# Fitting a nanobody to a ribonuclease P protein

The site on the ribonuclease P protein component of Candidatus Saccharibacteria posed a mixed chemical problem. A helix set glutamates and glutamine beside small nonpolar side chains, then gave way to a largely polar tail. A binder had to cover the greasy patches while compensating polar groups for the water they lost.

Target sequence: MLERRFRFHGQGGLRWLYRKGRSVSNQHMSLKYSRNASRVHSRFTVVVTKKVYKAAAKRNRIRRRVYEIVRRHWQQIEAPYDIALTVRDPLALVMPPEELSQAVLGLLASARLLKNQQVEGGLK

Starting nanobody: QVQLVESGGGLVQAGGSLRLSCAASGYNLSYYPLGWFRQAPGKEREGVAAMFDFFGKTLYADSVKGRFTISRDKGKNTVYLQMDSLKPEDTATYYCAAGLILPGRIKFAHWGQGTQVTVSS

Here is the predicted structure of the unmutated complex.
């Protein structure tokens, strides 16, 4: 689970991020992000609304799955950014772990929020 | 069960063209870095082309630049290698691969069985 100090909550922060932030998306989720030079560390939130699942337990499971992916790659995520990942697809509850991880990380890469990645196999 | 299956290999004269295909089952290729590799007898496997849609990046080995093009069809879950102006040196077994984004690196971890390409003089 990602440490609480690297998560943020509250409508004010999200509203500002949605107004000023940049966006990338795929078929399952979208990412809003903005550089926040007043901070040293990035902050990350996962948004799952009742439109995806009414049951809170299912929404919380999706959040935990995504936060664990983010925690594992935290040192590779650029800082200092405010980042909100909104899950729109109910399949995120049951998607195979590798596939969910690649979908999340692919979005972060598209936003240029992953630090340099070395490509194995001899290609430069 | 996840599988990558290459097809489209064969015998072709120098200067000719082939199009390789790689069909995936059990994976959605949209979430993976994609690559083509080749191995000639007695040589180490070498990267030929890679596609990283989410980085907006395509890489080619110097030996194939301008002659080979990697592409994909998201609707068919298939990746392609268009090979033009083929040379005898391109003779090899060609492998399709899917990469994993890992902390600090991209590793090609899912591999097909290979398809043979033979370019005659």
């Amino acid at each position: 689970m990602l440490e609480r100090r690297f998560r943020f909550h509250g409508q004010g922060g999200l509203r500002w991020l949605y107004r000023k932030g940049r966006s990338v998306s795929n078929q399952h989720m979208s990412l809003k992000y903005s550089r926040n030079a007043s901070r040293v560390h990035s902050r990350f939130t996962v948004v799952v609304t009742k439109k995806v699942y009414k049951a809170a337990a299912k929404r919380n499971r999706i959040r935990r799955r995504v936060y664990e992916i983010v925690r594992r790659h935290w040192q590779q995520i650029e800082a200092p950014y405010d980042i909100a990942l909104t899950v729109r697809d109910p399949l995120a509850l049951v998607m195979p772990p590798e596939e969910l991880s690649q979908a999340v990380l692919g979005l972060l890469a598209s936003a240029r929020l992953l630090k340099n990645q070395q490509v194995e196999g001899g290609l430069k | 069960q996840v599988q990558l299956v290459e097809s489209g290999g064969g015998l072709v004269q120098a200067g000719g063209s082939l199009r390789l295909s790689c069909a995936a089952s059990g994976y959605n290729l949209s979430y993976y870095p994609l690559g083509w590799f080749r191995q000639a007898p007695g040589k180490e496997r070498e990267g030929v082309a890679a596609m990283f849609d989410f980085f907006g990046k395509t890489l080619y080995a110097d030996s194939v630049k301008g002659r080979f093009t990697i592409s994909r069809d998201k609707g068919k879950n298939t990746v392609y290698l268009q090979m033009d102006s083929l040379k005898p040196e391109d003779t090899a077994t060609y492998y399709c691969a899917a990469g994993l984004i890992l902390p600090g690196r991209i590793k090609f971890a899912h591999w097909g069985q290979g398809t043979q390409v033979t370019v005659s003089s």

All structures and binding changes here were computed, and none was measured. Residues are numbered sequentially along each chain, not by an antibody scheme.

At the start, the binder's CDR1 loop lay against target His28 and the helix around Gln102, while CDR2 met that helix near Ala109. CDR3 ran from the helix to the tail, pairing backbones along target Gln117 to Glu120. Each trial was compared with the baseline, the best design so far.

1. The variant with leucine in place of Phe52, alanine in place of Phe54 and tryptophan in place of Phe55 behaved as an improved binder in the prediction. Within CDR2, Leu52 largely let go of target Val119, and Ala54 gave up packing on target Ala109 and Ser110 while keeping Gly106 and a backbone hydrogen bond to Ser110. Trp55 reached beyond target Ala109 to Leu114 and Gln117, also bonding to the Leu114 backbone. Smaller neighbours may have let the ring settle, but no mutation could be credited alone. All three were carried forward.

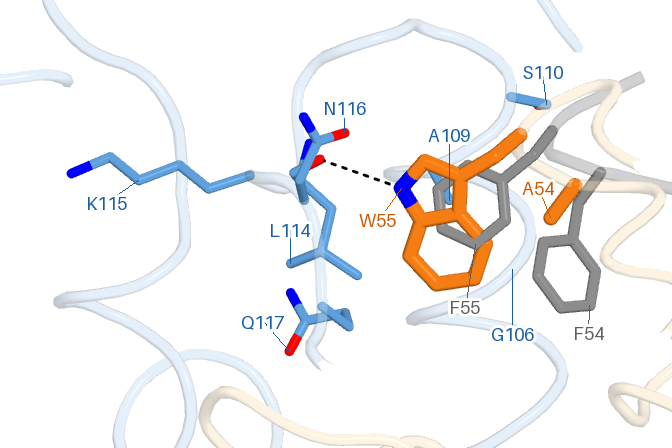
Tryptophan in place of Phe55 and alanine in place of Phe54 near target Gly106, Ala109 and Leu114, with old side chains gray, new ones orange and target residues blue. These views use one predicted model apiece and draw its polar contacts as dashes; the discussion ignores those that don't recur across predictions.

2. Against the target, the form with arginine in place of Pro33 and lysine in place of Arg105 was predicted to perform far worse than the baseline. Pro33 in CDR1 had only grazed target Gln102, whereas Arg105 in CDR3 had formed a salt bridge with target Glu120. No reliable pose emerged, so a reshaped CDR1 and a weakened salt bridge both remained conjectures.

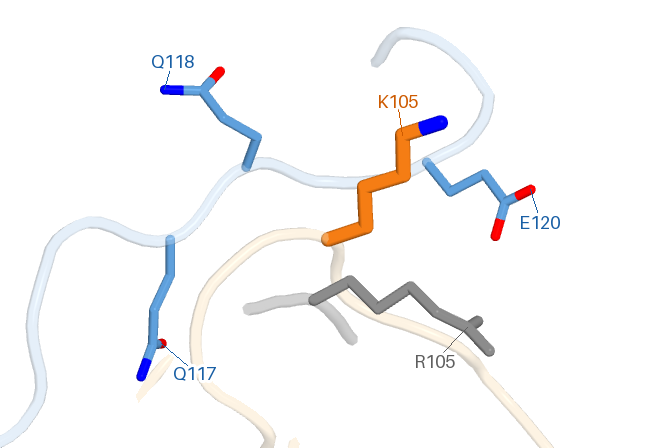
Lysine in place of Arg105, with target Gln117, Gln118 and Glu120.

3. With serine in place of Asn28 and glutamine in place of Gly104, modelled binding got worse. Position 28 in CDR1 was marginal either way. In CDR3, Gly104 had made backbone hydrogen bonds to target Gln117 and Gln118, which glutamine lost, and new packing by binder Tyr27 and Arg105 did not compensate. Glycine probably allowed a backbone shape suited to the tail.

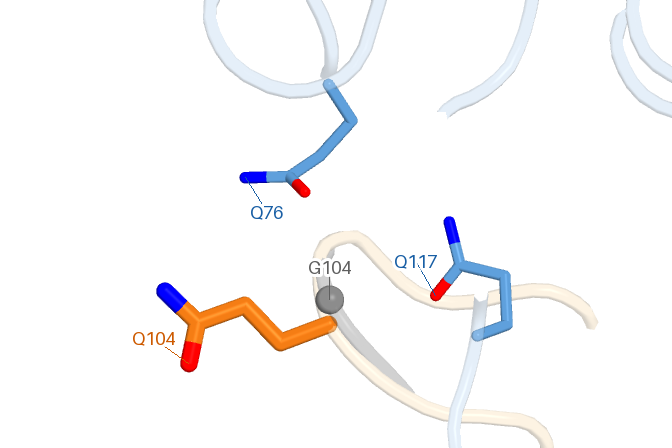
Glutamine in place of Gly104, with target Gln76 and Gln117.

4. Serine was tried in place of Phe108; binding dropped sharply, according to the model. This CDR3 ring had rested against target Val119 in the baseline, and the variant could not be placed with confidence. A small hydroxyl side chain would cover valine poorly, and the ring may also have braced its own loop.

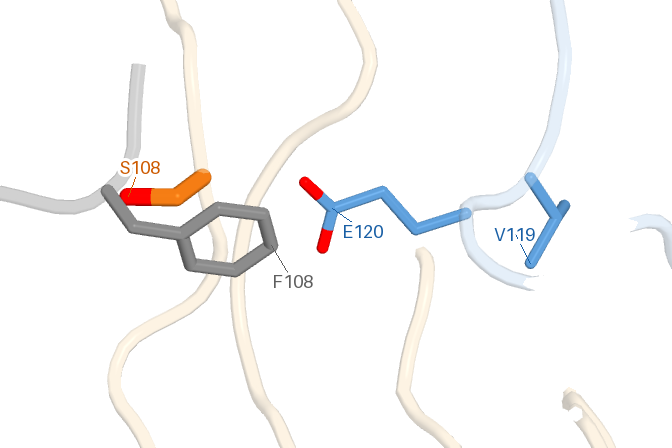
Serine in place of Phe108, with target Val119 and Glu120.

5. The variant with phenylalanine in place of Leu102, alanine in place of Pro103 and leucine in place of Gly104 behaved as a severely compromised binder in the model. In this CDR3 stretch, Leu102 had made little contact, Pro103 had leaned on target His73, and Gly104 had bonded to the tail. The new pose was uncertain. Removing both proline and glycine plausibly disrupted the turn.

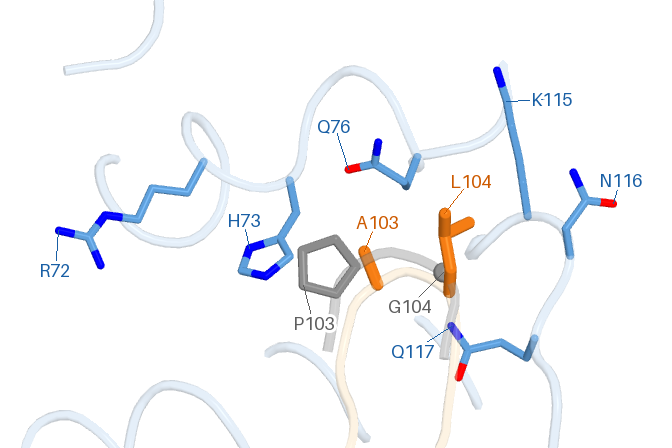
Leucine in place of Gly104 and alanine in place of Pro103, with target His73, Gln76 and Gln117.

6. The form with arginine in place of Lys57 and tyrosine in place of Leu102 was computed to perform far worse than the baseline. Lys57 in CDR2 had hydrogen-bonded to target Asn116, but arginine lay against target Arg112, bringing like charges together. Tyr102 in CDR3 stayed peripheral, while binder Tyr31 lost target Gln102 and binder Tyr32 lost Glu98. Repulsion may have outweighed some added CDR2 packing, though neither mutation was tested alone.

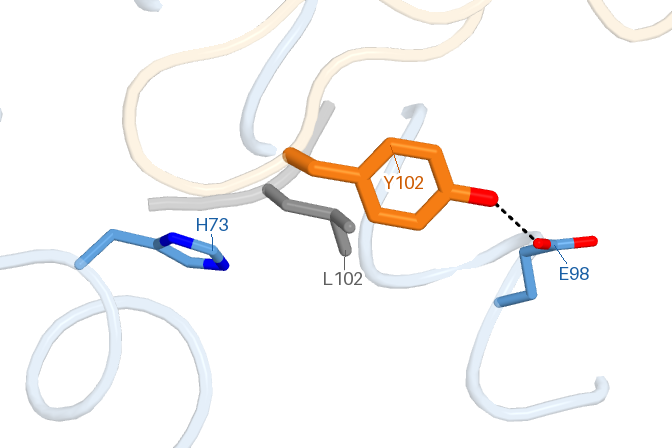
Tyrosine in place of Leu102, with target His73 and Glu98.

7. When it came to aspartate in place of Tyr31, predicted binding got worse. The CDR1 tyrosine had hydrogen-bonded to target Gln27 and His28 and packed against His28 and Gln102. Aspartate merely brushed Gln102, apparently too short to span the target's loop and helix as the ring had.

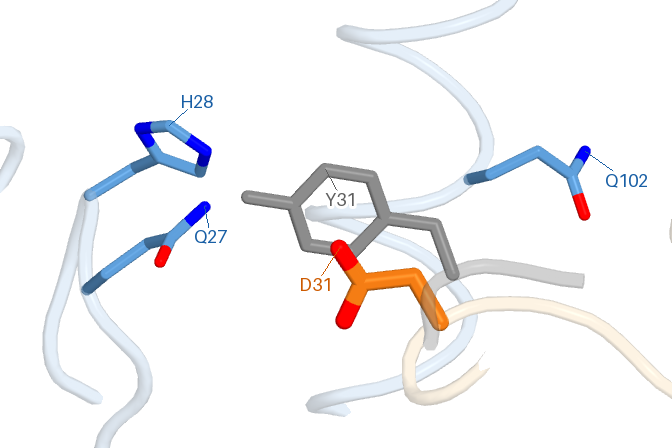
Aspartate in place of Tyr31, with target Gln27, His28 and Gln102.

8. Lysine was tried in place of Leu100, and computed binding dropped. The CDR3 leucine had nestled against target Glu98 and Gln102. Lysine kept only the Glu98 packing and formed no salt bridge. Polar side chains have nonpolar carbon stems, and covering these seemed more useful here than offering an opposite charge.

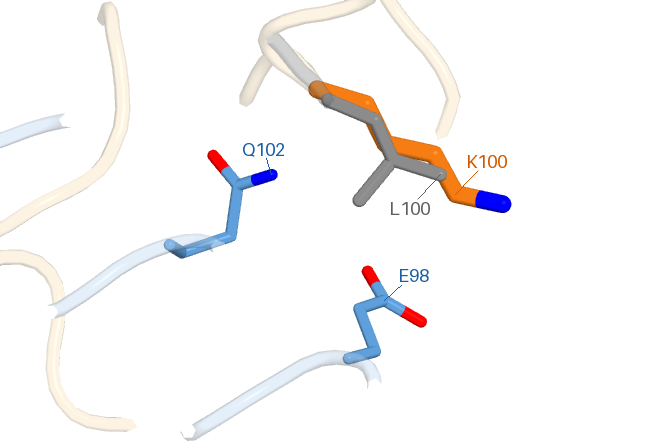
Lysine in place of Leu100, with target Glu98 and Gln102.

9. The variant with glutamine in place of Leu100 behaved as a much poorer binder in the prediction. Glutamine left target Glu98 and scarcely reached Gln102. Hydrogen bonds from binder Tyr32 to target Glu98 and from binder Trp55 to target Leu114 also vanished, suggesting that leucine's packing helped seat the other loops.

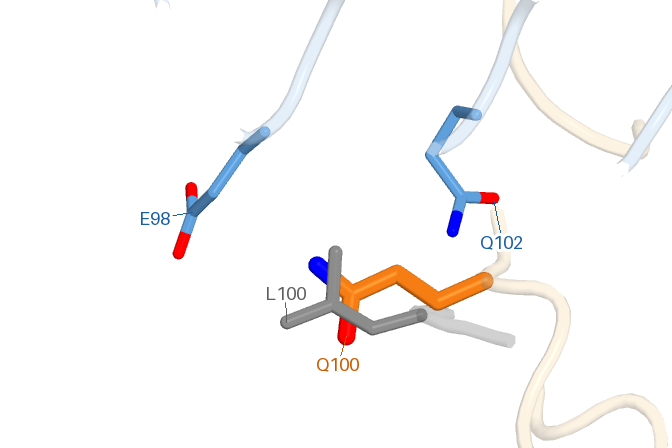
Glutamine in place of Leu100, with target Glu98 and Gln102.

10. Against the target, the form with tyrosine in place of Lys57 was predicted to perform on a par with the baseline. The hydrogen bond to target Asn116 disappeared, and the ring only skimmed Gln117. Binder Leu52 gained packing on target Val119, and the binder's Gly99 backbone bonded to target Gln102. Either these gains offset the loss or the lysine had contributed little. Lys57 was kept.

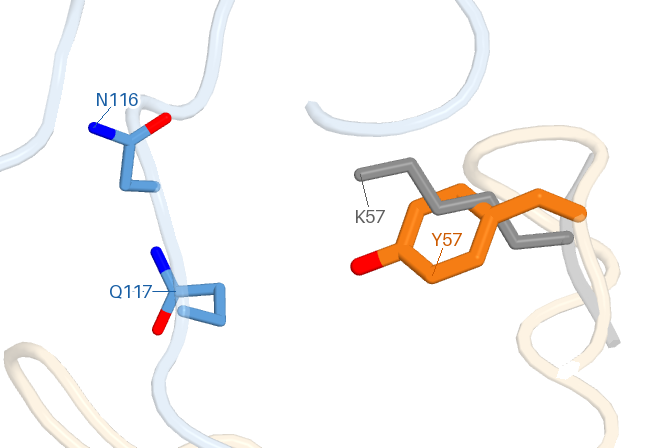
Tyrosine in place of Lys57, with target Asn116 and Gln117.

11. With phenylalanine in place of Leu100, modelled binding got far worse. The ring still touched target Glu98 and Gln102, but binder Tyr32 and His110 lost their hydrogen bonds to Glu98, and binder Trp55 lost its bond to target Leu114. Together with lysine and glutamine, this suggested that the position needed leucine's size and shape as well as its nonpolar character.

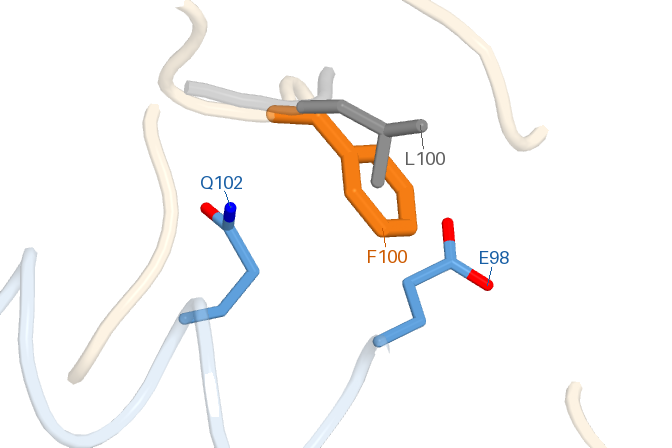
Phenylalanine in place of Leu100, with target Glu98 and Gln102.

12. Glutamate in place of Asp53 and phenylalanine in place of Trp55 were tried together; binding rose, according to the model. Phe55 kept the packing on target Ala109, Leu114 and Gln117 without tryptophan's hydrogen bond, so that bond appeared dispensable. Its CDR2 neighbour at position 53 had no lasting target contact before or after. The contacts did not explain the gain. Both mutations entered the baseline.

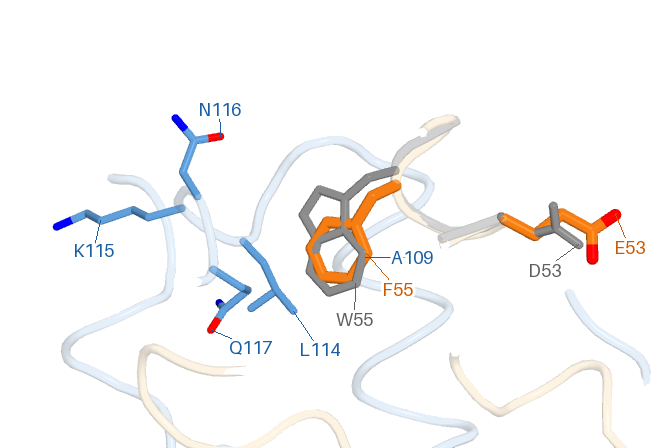
Phenylalanine in place of Trp55 and glutamate in place of Asp53, with target Ala109, Leu114 and Gln117.

13. The variant with leucine in place of His110 behaved as a compromised binder in the model. At the end of CDR3, histidine had packed against target Glu98 and hydrogen-bonded to it. Leucine, whose side chain cannot donate such a bond, made no stable contact, and binder Tyr32 lost Glu98 too. Leaving that carboxylate short of partners was a likely cost.

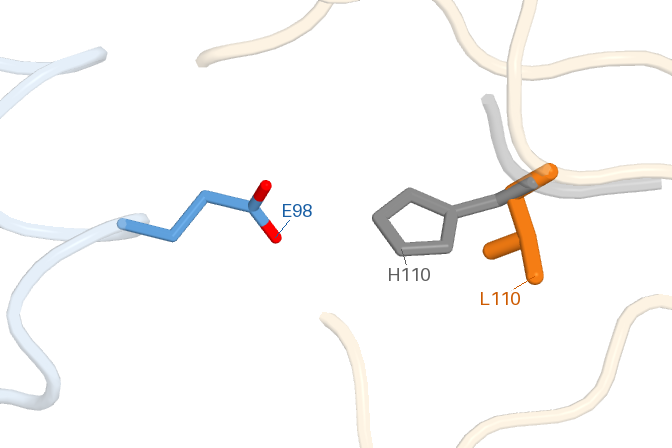
Leucine in place of His110, with target Glu98.

14. The form with glycine in place of Phe55, alanine in place of Gly99 and proline in place of Leu100 was predicted to perform far worse than the baseline. No dependable pose was found. Gly99 had hardly met the target, but the other mutations removed the ring on target Ala109 and Leu114 and the leucine on Glu98 and Gln102. Either loss, or strain in the CDR3 backbone, could have been responsible.

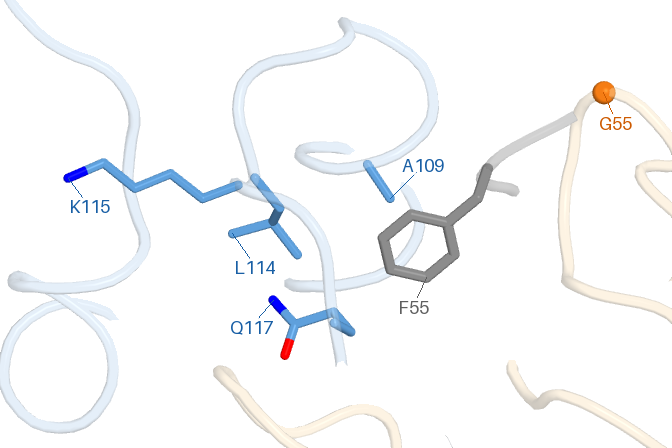
Glycine in place of Phe55, laid onto the baseline's pose, with target Ala109, Leu114 and Gln117.

15. When it came to aspartate in place of Tyr32, proline in place of Leu59 and valine in place of Ile101, computed binding got far worse. The mutations touched every CDR: Tyr32 had engaged target Glu98 and Gln102, Leu59 had covered target Val119, Leu123 and Lys124, and Ile101 had rested on target Leu105. Without a trustworthy pose, repulsion from Glu98 and lost nonpolar packing were only possible explanations.

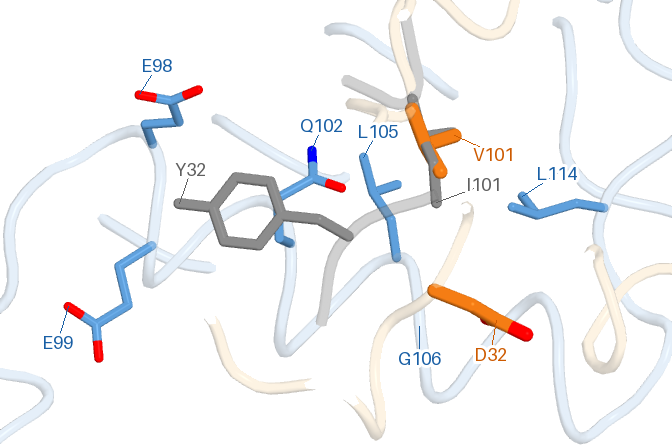
Valine in place of Ile101 and aspartate in place of Tyr32, with target Glu98, Gln102 and Leu105.

16. Phenylalanine was tried in place of Tyr32, and predicted binding rose. Lacking the hydroxyl, the CDR1 ring gave up target Glu98 and packed against Glu99 and Gln102. Binder Tyr27 took up packing and hydrogen bonding with Glu98, and the binder's Asn28 backbone bonded to Glu99, although binder His110 lost its packing. Giving up one hydrogen bond apparently let CDR1 settle better as a whole. The mutation was carried forward.

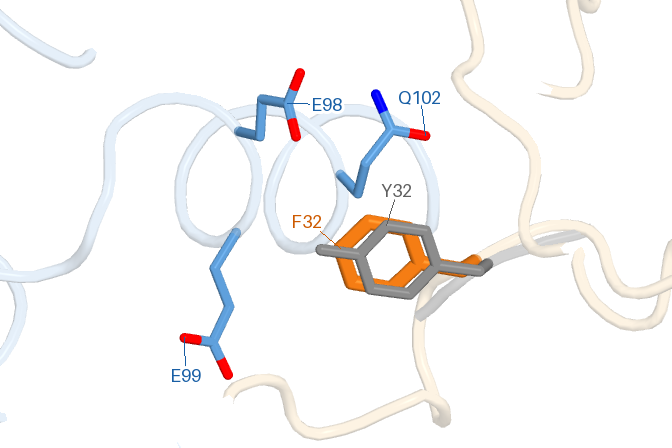
Phenylalanine in place of Tyr32, with target Glu98, Glu99 and Gln102.

17. The variant with arginine in place of Tyr27 behaved as a weaker binder in the prediction. The CDR1 tyrosine had lain across target Pro96, Glu98 and Glu99 while hydrogen-bonding to Glu98. Arginine made a salt bridge to Glu98 but lost that packing, and binder Asn28 lost its bond to Glu99. The charge pair seemed worth less than the ring's broad coverage.

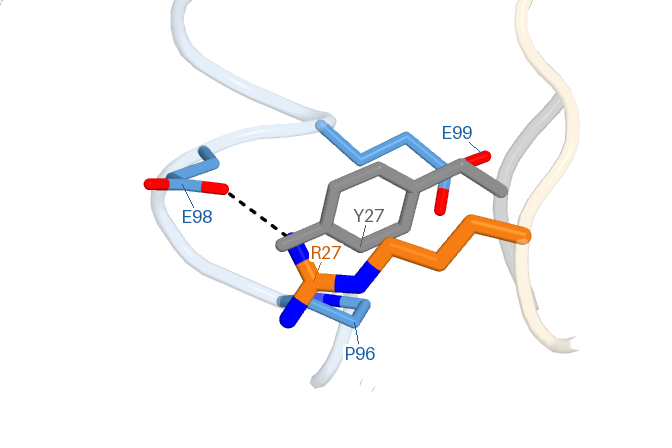
Arginine in place of Tyr27, with target Pro96, Glu98 and Glu99.

18. Against the target, the form with glutamine in place of Lys57 was computed to perform about as well as the baseline. By now the lysine only grazed target Asn116, and glutamine found no steady partner, so little seemed at stake. The baseline was unchanged.

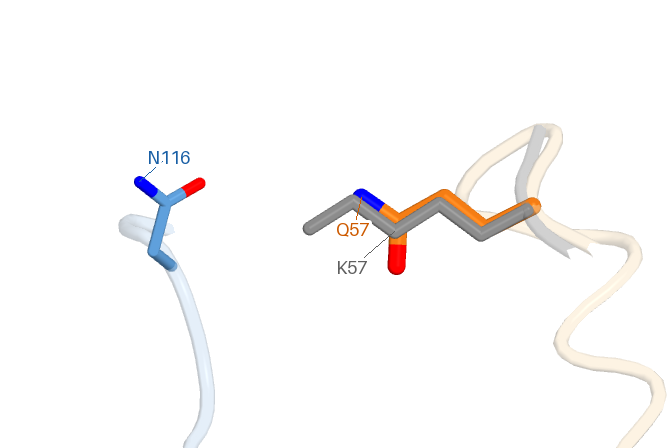
Glutamine in place of Lys57, with target Asn116.

The best design came from trial 16, with a confidently modelled interface and predicted binding far better than the start. It carried phenylalanine in place of Tyr32, leucine in place of Phe52, glutamate in place of Asp53 and alanine in place of Phe54. Position 55 had returned to phenylalanine.

Final sequence: QVQLVESGGGLVQAGGSLRLSCAASGYNLSYFPLGWFRQAPGKEREGVAAMLEAFGKTLYADSVKGRFTISRDKGKNTVYLQMDSLKPEDTATYYCAAGLILPGRIKFAHWGQGTQVTVSS

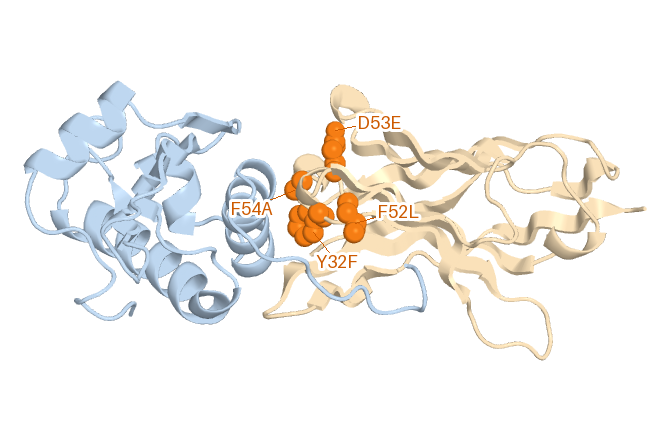
The whole final complex, with the target pale blue, the binder pale orange and side chains that differ from the start as orange spheres.

Along the target's helix, the predictions favored well-fitted rings and nonpolar side chains: binder Tyr27, Tyr31, Phe32 and Leu100 around target Glu98 to Gln102, with binder Tyr27 and His110 hydrogen-bonding to Glu98. In CDR2 they favored an aromatic residue at 55 over target Ala109 and Leu114, accompanied by smaller residues at 52 and 54, while 57 tolerated neutral replacements. Along the tail they favored keeping binder Phe108 and the backbone pairing from Gly104 to Ile106. They disfavored trading packing for charge at 27, 31 or 100, and a polar or bulkier residue at 100. On the weaker evidence of combined mutations, they also disfavored new prolines, replacing Gly104, and putting arginine beside target Arg112.